Reading a nanobody interface, replacement by replacement

The target is an ABM domain-containing protein from the yeast family Debaryomycetaceae, possibly just one domain of it.

Target sequence: MGIITQEPPYYMVSFISKFTSDINHEEYSEIAQLMVSLAQKQPGYLGVDSVRDPITTQGITISYWKDKSCILNWKQNIDHQLAQRNGKGKFYSLFQVKIAKVESAYEFNKDA

Starting nanobody: QVQLVESGGGVVQPGRSLRLSCAASGSVDSINLMGWYRQAPGKQRELVASILSIGDVTNYADSVKGRFTISRDNSKNTMYLQMNSLKPEDTAVYYCYAYELGFIGFMLTVLEDYWGQGTQVTVSS

Modelled complex:
């Protein structure tokens, strides 16, 4: 669980997905860790939250960004570096992407 | 299609060094990540090290940090694993691998993967 310390407004990108039945979990874990490492180096990256149900394989990943231009720059940078290769890849049978502005946020930490 | 050929394995004493090579051929322009997995008898394979062509980002398993160094020579389409201070626990078959990566839904994915046949590394006194 990640904690975003920056005050709103900021942006989030949600990625809701389900694994293919034949997913290679080692391969997925390696790429997921790489993804976080690359995103952490991007200007405007604020953090990420991610969970995945081990039974249904439904997963939710939410990344947080300072502003919308940071999200677009992140996508453009990666598309350029990968030569804009097309394809759905080997991990997901379905996914949904939403981009939203976070206008207010609240937090509680029992132990704080 | 991409073909990977490993070399450099062998038998060495503890504390010595080996250098593994992985030569890639075929349609190599699409390869974004290369690395090494290893598998000891009776154990699951584990990631050893990887190197991303984008920005030359490297990653290492904790068990090899400070002892192993991954590198690449783009002019030869060859990746190397320099293995120093070898220990008996490093004994395994080492597999070179390569990924074609994609970016969909703001997430990285693997479009294709390629594997070598493996090379044996044995560390014993």
């Amino acid at each position: 669980m990640g904690i975003i310390t920056q005050e709103p407004p900021y942006y989030m990108v949600s990625f809701i997905s389900k694994f293919t039945s034949d997913i290679n979990h080692e391969e997925y874990s390696e790429i997921a860790q790489l993804m976080v490492s690359l995103a952490q180096k991007q200007p405007g990256y604020l953090g990420v939250d991610s969970v995945r149900d081990p039974i249904t394989t439904q997963g939710i990943t939410i990344s947080y960004w300072k502003d919308k231009s940071c999200i677009l720059n992140w996508k453009q940078n990666i598309d350029h570096q990968l030569a804009q290769r097309n394809g759905k890849g080997k991990f997901y049978s379905l996914f949904q992407v939403k981009i939203a502005k976070v206008e207010s946020a609240y937090e509680f930490n029992k132990d704080a | 299609q991409v073909q990977l050929v490993e070399s450099g394995g062998g038998v060495v004493q503890p504390g010595r060094s080996l250098r593994l090579s992985c030569a890639a051929s075929g349609s190599v322009d699409s390869i974004n990540l290369m690395g090494w997995y290893r598998q000891a008898p009776g154990k699951q394979r584990e990631l050893v090290a990887s190197i991303l062509s984008i920005g030359d980002v490297t990653n290492y398993a904790d068990s090899v940090k400070g002892r192993f160094t991954i590198s690449r020579d783009n002019s030869k389409n060859t990746m190397y694993l320099q293995m120093n201070s070898l220990k008996p626990e490093d004994t395994a078959v080492y597999y070179c691998y390569a990924y074609e990566l994609g970016f969909i839904g703001f997430m990285l994915t693997v479009l294709e993967d390629y594997w070598g046949q493996g090379t044996q590394v044995t560390v014993s006194s």

Numbering runs sequentially along each chain, without an antibody scheme. All structures and binding changes here are computed, not measured in a laboratory.

The nanobody binds mainly through its third loop, CDR3. Its Phe103 lies against target helices, Phe106 reaches hydrophobic strand residues, and Val110 makes a backbone hydrogen bond with the target's Lys90. CDR1 and CDR2 add contacts alongside. Each candidate is made from, and compared with, the best design so far, called the incumbent.

1. What does threonine in place of Gly102, in CDR3, do? Predicted binding is stronger, and the replacement is kept. Glycine grazes only the target's Leu82, while threonine also brushes Arg85, Gly87 and Gly89. Binder residues 101 and 109 lose some contacts, so the contacts hardly explain the gain. A branched residue may steady a loop that glycine leaves flexible.

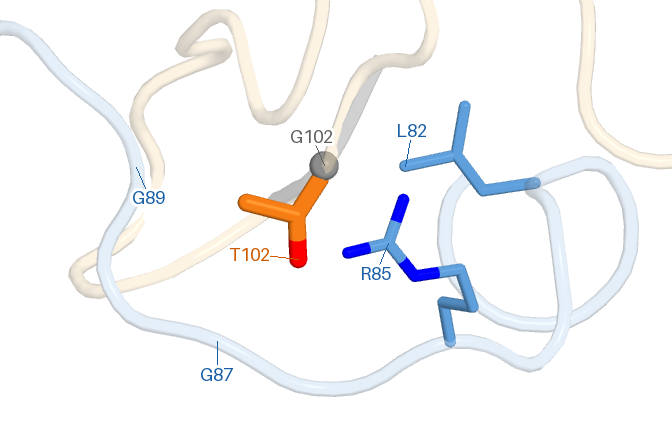
Threonine in place of Gly102 near target Leu82, Arg85, Gly87 and Gly89, with the old residue gray, the new orange and the target's blue. Here and below, any dashes link polar atoms that lie close in one sampled model; the text follows the consensus of the predictions, so the two can differ.

2. How does serine in place of Phe103, next along the loop, fare? It scores below the incumbent. The phenyl ring rests against the target's Met35, Trp74, Lys75 and Ile78, and serine trades all that for a hydrogen bond to target Asp79. The bond, even with small gains elsewhere, probably cannot repay the lost hydrophobic packing.

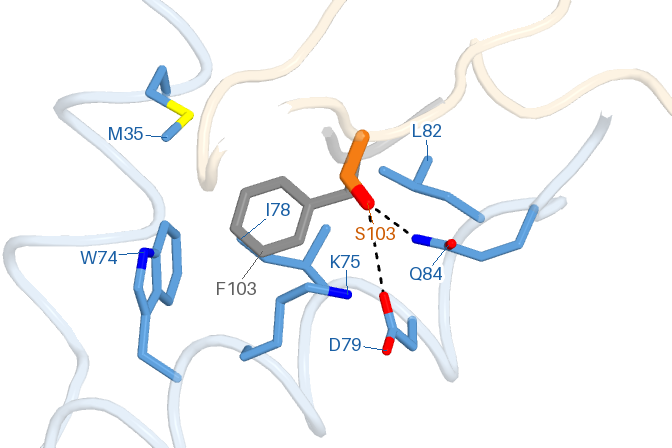
Serine in place of Phe103, with target Met35, Trp74, Lys75, Ile78 and Asp79.

3. What about phenylalanine in place of Tyr99, lysine in place of Glu100 and arginine in place of Leu111, all in CDR3? Predicted affinity is far lower, and no reliable pose emerges. In the incumbent, Tyr99 hydrogen-bonds to the target's Glu30, Glu100 forms a salt bridge with target Arg85, and Leu111 lies against that same arginine. Two new positive charges could be repelled there, and phenylalanine lacks the bonding hydroxyl, but these effects cannot be separated.

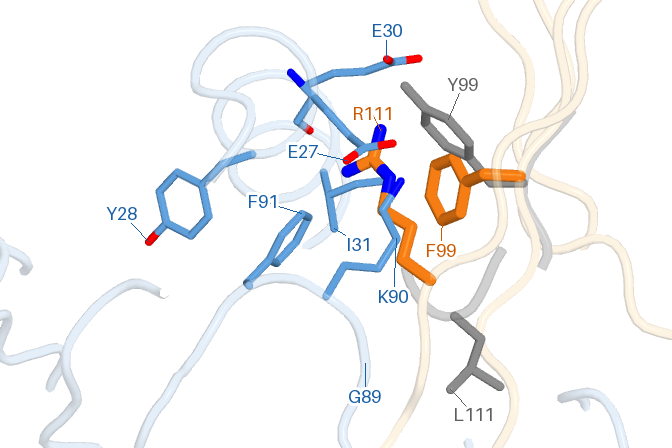
Arginine in place of Leu111 and phenylalanine in place of Tyr99, overlaid on the earlier pose near target Glu27, Glu30 and Lys90.

4. What happens with tryptophan in place of Leu52 in CDR2, plus isoleucine in place of Leu101 and glutamine in place of Asp113 in CDR3? The candidate scores far below the incumbent, with its placement uncertain. Originally Leu52 meets the target's Leu34 and Leu38, Leu101 makes only glancing contact, and Asp113 pairs with target Lys90. Tryptophan may crowd the helix, though any of the three could be responsible.

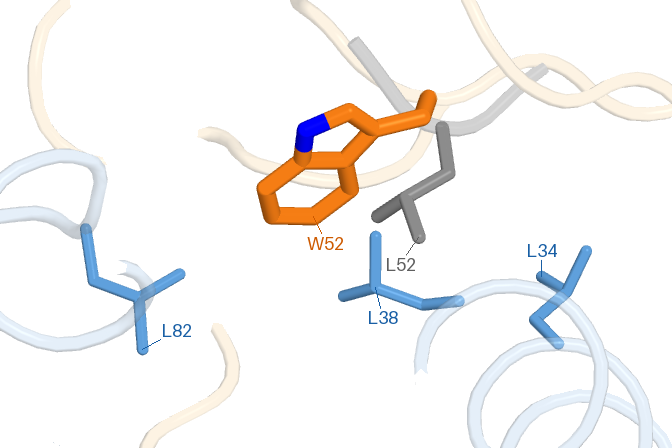
Tryptophan in place of Leu52, overlaid on the earlier pose beside target Leu34, Leu38 and Leu82.

5. Does tryptophan in place of Tyr97, at the base of CDR3, matter? It is expected to hurt. Tyrosine both touches and hydrogen-bonds to the target's Glu30, whereas tryptophan only touches it. The binder's Tyr99 loses its bond to that glutamate too, suggesting that the larger ring disturbs a shared polar network.

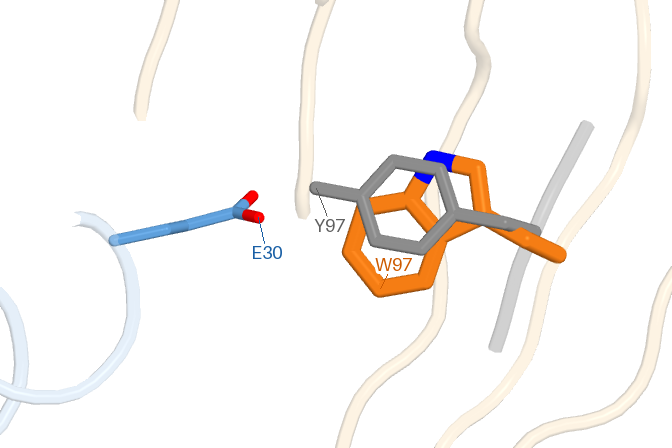
Tryptophan in place of Tyr97, beside target Glu30.

6. And tyrosine in place of Phe103? Predicted binding is weaker. Tyrosine hydrogen-bonds to the target's Asp79 and the backbone of Lys75, and still touches Ile78, but leaves Met35 and Trp74. The binder's Tyr99 also loses its bond to target Glu30. As with serine, new polar contacts seem a poor exchange for a well-seated nonpolar ring.

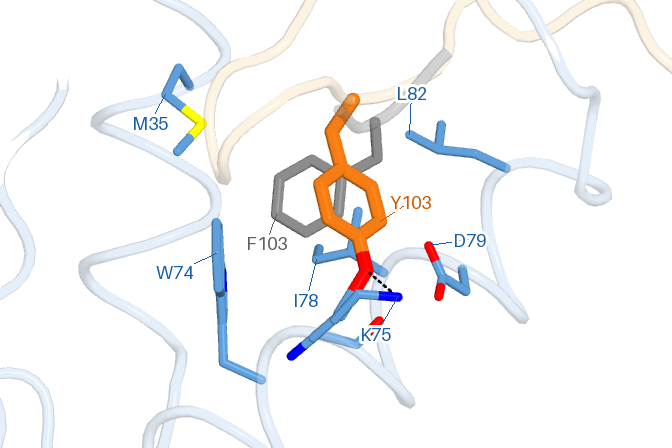
Tyrosine in place of Phe103, with target Met35, Trp74, Lys75, Ile78 and Asp79.

7. Where does isoleucine in place of Asp113, late in CDR3, rank? It scores below the incumbent. Aspartate has mixed surroundings: a salt bridge with the target's Lys90, but a like charge nearby in target Glu27. Isoleucine removes both interactions and simply leans on Glu27, plausibly leaving that charged group without a polar partner.

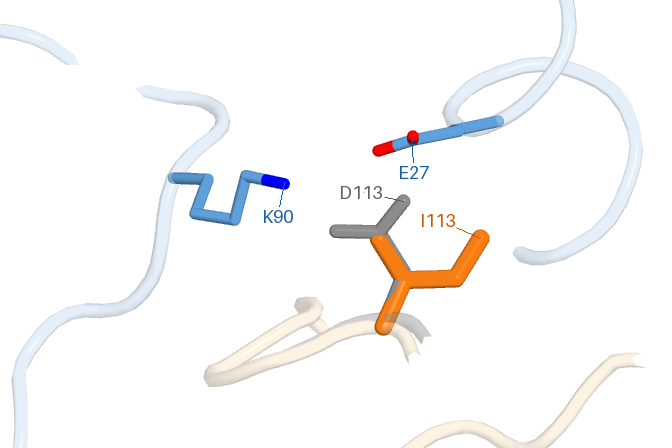
Isoleucine in place of Asp113, near target Glu27 and Lys90.

8. What comes of tryptophan in place of Phe106, in the middle of CDR3? Predicted affinity is about the same, so phenylalanine stays. Both rings nestle among the target's Val13, Ile71, Trp74, Lys75, Val97 and Ile99, and tryptophan adds a hydrogen bond to the backbone of Ile71. This pocket apparently accepts either ring without rewarding the extra bond.

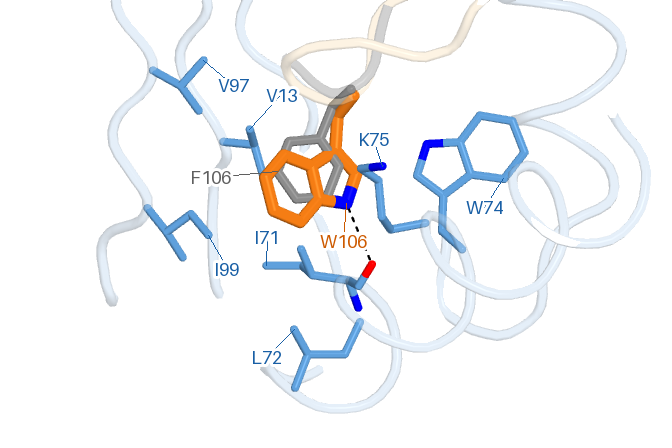
Tryptophan in place of Phe106, among target Val13, Ile71, Trp74, Lys75, Val97 and Ile99.

9. How do phenylalanine in place of Thr102, glutamate in place of Phe103 and leucine in place of Tyr114 act together in CDR3? They are expected to hurt badly, and the complex has no dependable arrangement. Previously Thr102 skims the target and Tyr114 has no steady contact. Putting a charge in Phe103's hydrophobic seat, near target Asp79, is a natural suspect given the serine and tyrosine results, but it is not tested alone.

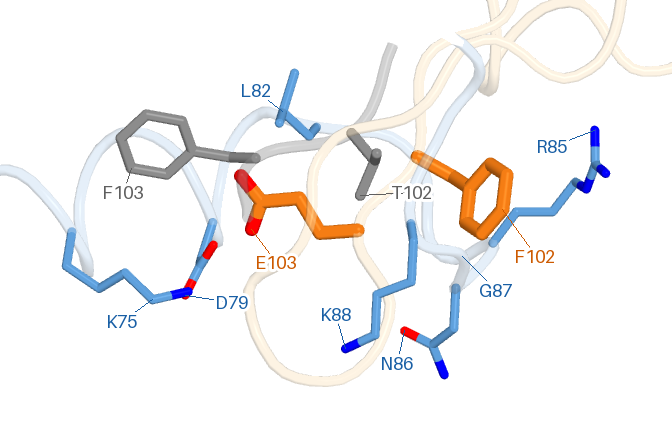
Glutamate in place of Phe103 and phenylalanine in place of Thr102, overlaid on the earlier pose near target Lys75, Asp79, Leu82 and Arg85.

10. What follows from glutamine in place of Ile54 in CDR2, with tryptophan in place of Leu101 and aspartate in place of Leu111 in CDR3? Predicted binding is much weaker, with no trustworthy pose. The incumbent's Ile54 covers the target's Leu38, Gln81 and Leu82, while Leu111 lies along target Arg85 and Gly87. Making both polar may sacrifice packing, and added bulk at the lightly engaged position 101 may distort the loop.

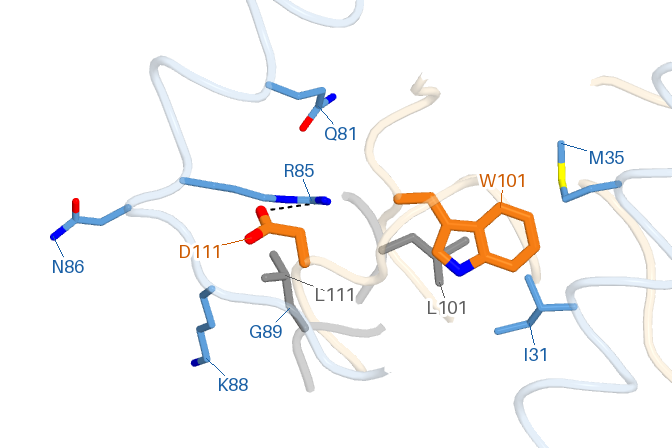
Aspartate in place of Leu111 and tryptophan in place of Leu101, with target Ile31, Met35, Arg85 and Lys88.

11. What of tyrosine in place of Leu52 and leucine in place of Val57 in CDR2, with tryptophan in place of Thr109 in CDR3? Predicted affinity falls sharply, and the binder's position is unresolved. Beforehand, Leu52 and Val57 share the target's Leu34, and Thr109 sits against target Phe91. All three side chains grow, so crowding is plausible, though no single culprit is identified.

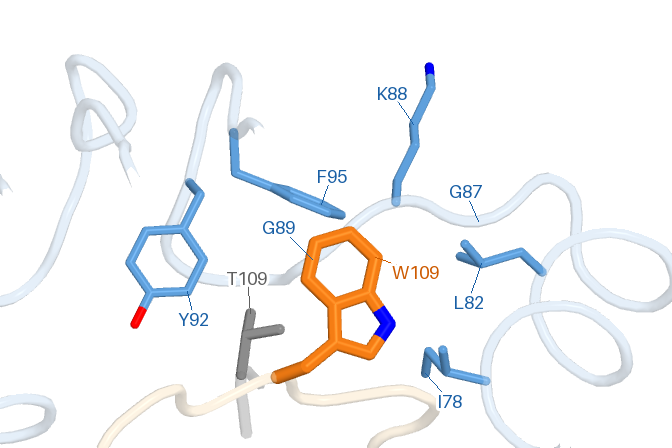
Tryptophan in place of Thr109, near target Ile78, Leu82, Tyr92 and Phe95.

12. How does a candidate do with tyrosine in place of Ser30 in CDR1, plus arginine in place of Tyr99 and leucine in place of Ile104 in CDR3? It scores above the incumbent, and all three are carried forward. Where serine grazes the target's Ala83, tyrosine spreads over Ala83, Gln84 and Arg85, and the binder's Asn32 gains a hydrogen bond to the Ala83 backbone. Arg99 gives up target Ile31 but forms salt bridges with Glu27 and Glu30. Leu104 keeps isoleucine's contacts with target Lys88 and Phe95. Broader coverage and charge pairing could both contribute.

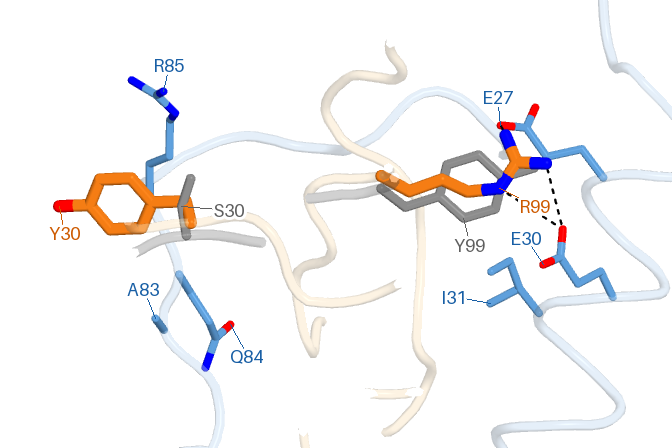
Arginine in place of Tyr99 and tyrosine in place of Ser30, with target Glu27, Glu30, Ala83, Gln84 and Arg85.

13. What does going back to tyrosine in place of Arg99 do? The candidate scores level with the incumbent, so arginine remains. Tyrosine rests on the target's Glu27 and Ile31 without salt bridges, and some binder contacts with target Ala83 and Gln84 fade. The previous gain therefore seems not to need arginine. Tyr30 is the likelier source, though it is never separated from Leu104.

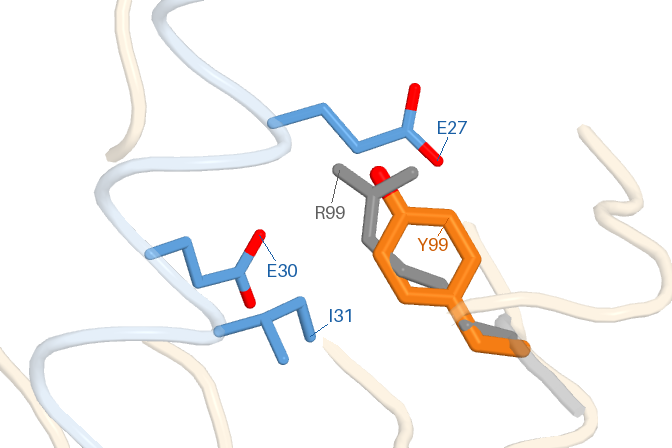
Tyrosine in place of Arg99, beside target Glu27, Glu30 and Ile31.

14. What is the effect of threonine in place of Asp113? It is expected to help, and this candidate becomes the incumbent. The salt bridge to the target's Lys90 goes, but the like-charge encounter with target Glu27 becomes a hydrogen bond. The binder's Ile54 also picks up target Ile78. Isoleucine removed the charge too, in an earlier background, yet scored below aspartate, so the hydroxyl probably matters.

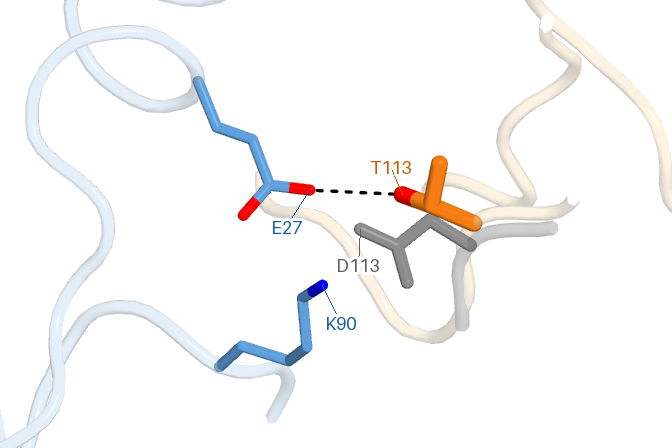
Threonine in place of Asp113, near target Glu27 and Lys90.

15. What does proline in place of Leu33, in CDR1, bring? Predicted affinity is lower. Proline keeps leucine's contact with the target's Leu34 and adds Ile31, but its neighbours suffer: the binder's Tyr30 leaves target Gln84, and Asn32 lets go of target Leu82 and Ala83. Proline's constrained backbone may pull the loop out of position.

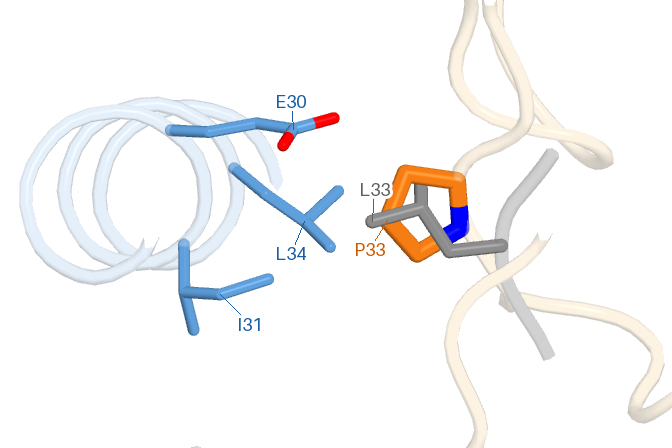
Proline in place of Leu33, with target Glu30, Ile31 and Leu34.

16. How does glutamate in place of Leu104, in CDR3, compare? Predicted binding is essentially unchanged, and leucine stays. Glutamate still touches the target's Phe95 but leaves Lys88, which the binder's Leu111 now contacts. This position appears far less particular than its neighbour 103.

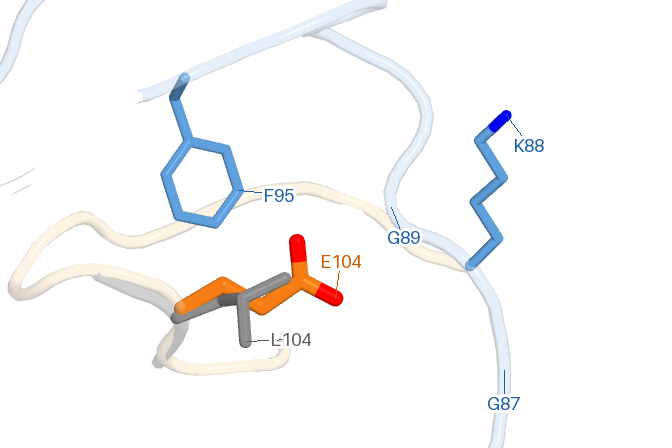
Glutamate in place of Leu104, near target Lys88 and Phe95.

The best design overall is candidate 14, carrying Tyr30, Arg99, Thr102, Leu104 and Thr113. It scores far above the start, and its interface is predicted with confidence.

Final sequence: QVQLVESGGGVVQPGRSLRLSCAASGSVDYINLMGWYRQAPGKQRELVASILSIGDVTNYADSVKGRFTISRDNSKNTMYLQMNSLKPEDTAVYYCYARELTFLGFMLTVLETYWGQGTQVTVSS

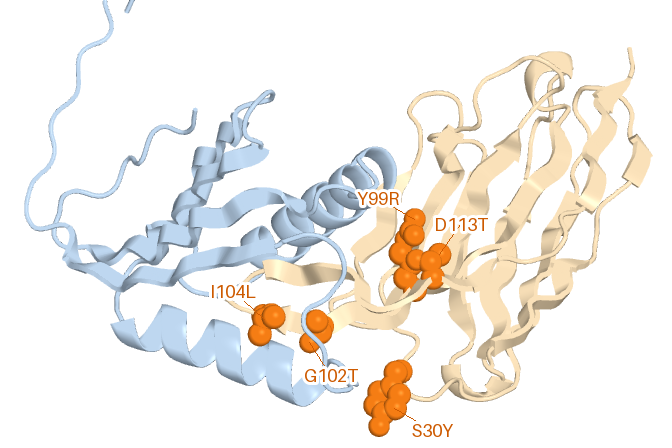
The final complex, with the target pale blue, the binder pale orange and side chains that differ from the start as orange spheres.

The predictions favor a hydrophobic centre with polar edges. The binder needs a nonpolar ring at 103 against the target's Met35, Trp74 and Ile78, and phenylalanine or tryptophan suits 106, in the pocket by target Val13, Ile71, Val97 and Ile99. The target's acidic Glu27 and Glu30 are best served by the binder's Tyr97 and a neutral hydrogen-bond donor, threonine, at 113. Arginine and tyrosine do equally well at 99. Along the target loop from Leu82 to Gly89, threonine at 102 is favored, and probably tyrosine at 30, while 104 tolerates even glutamate.

The predictions argue against polar groups at 103, tryptophan at 97, isoleucine at 113 and proline at 33. Aromatic residues at 52 and charges at 111 call for caution, although they appear only in combinations. Throughout, an extra hydrogen bond is not expected to help when it costs established hydrophobic packing.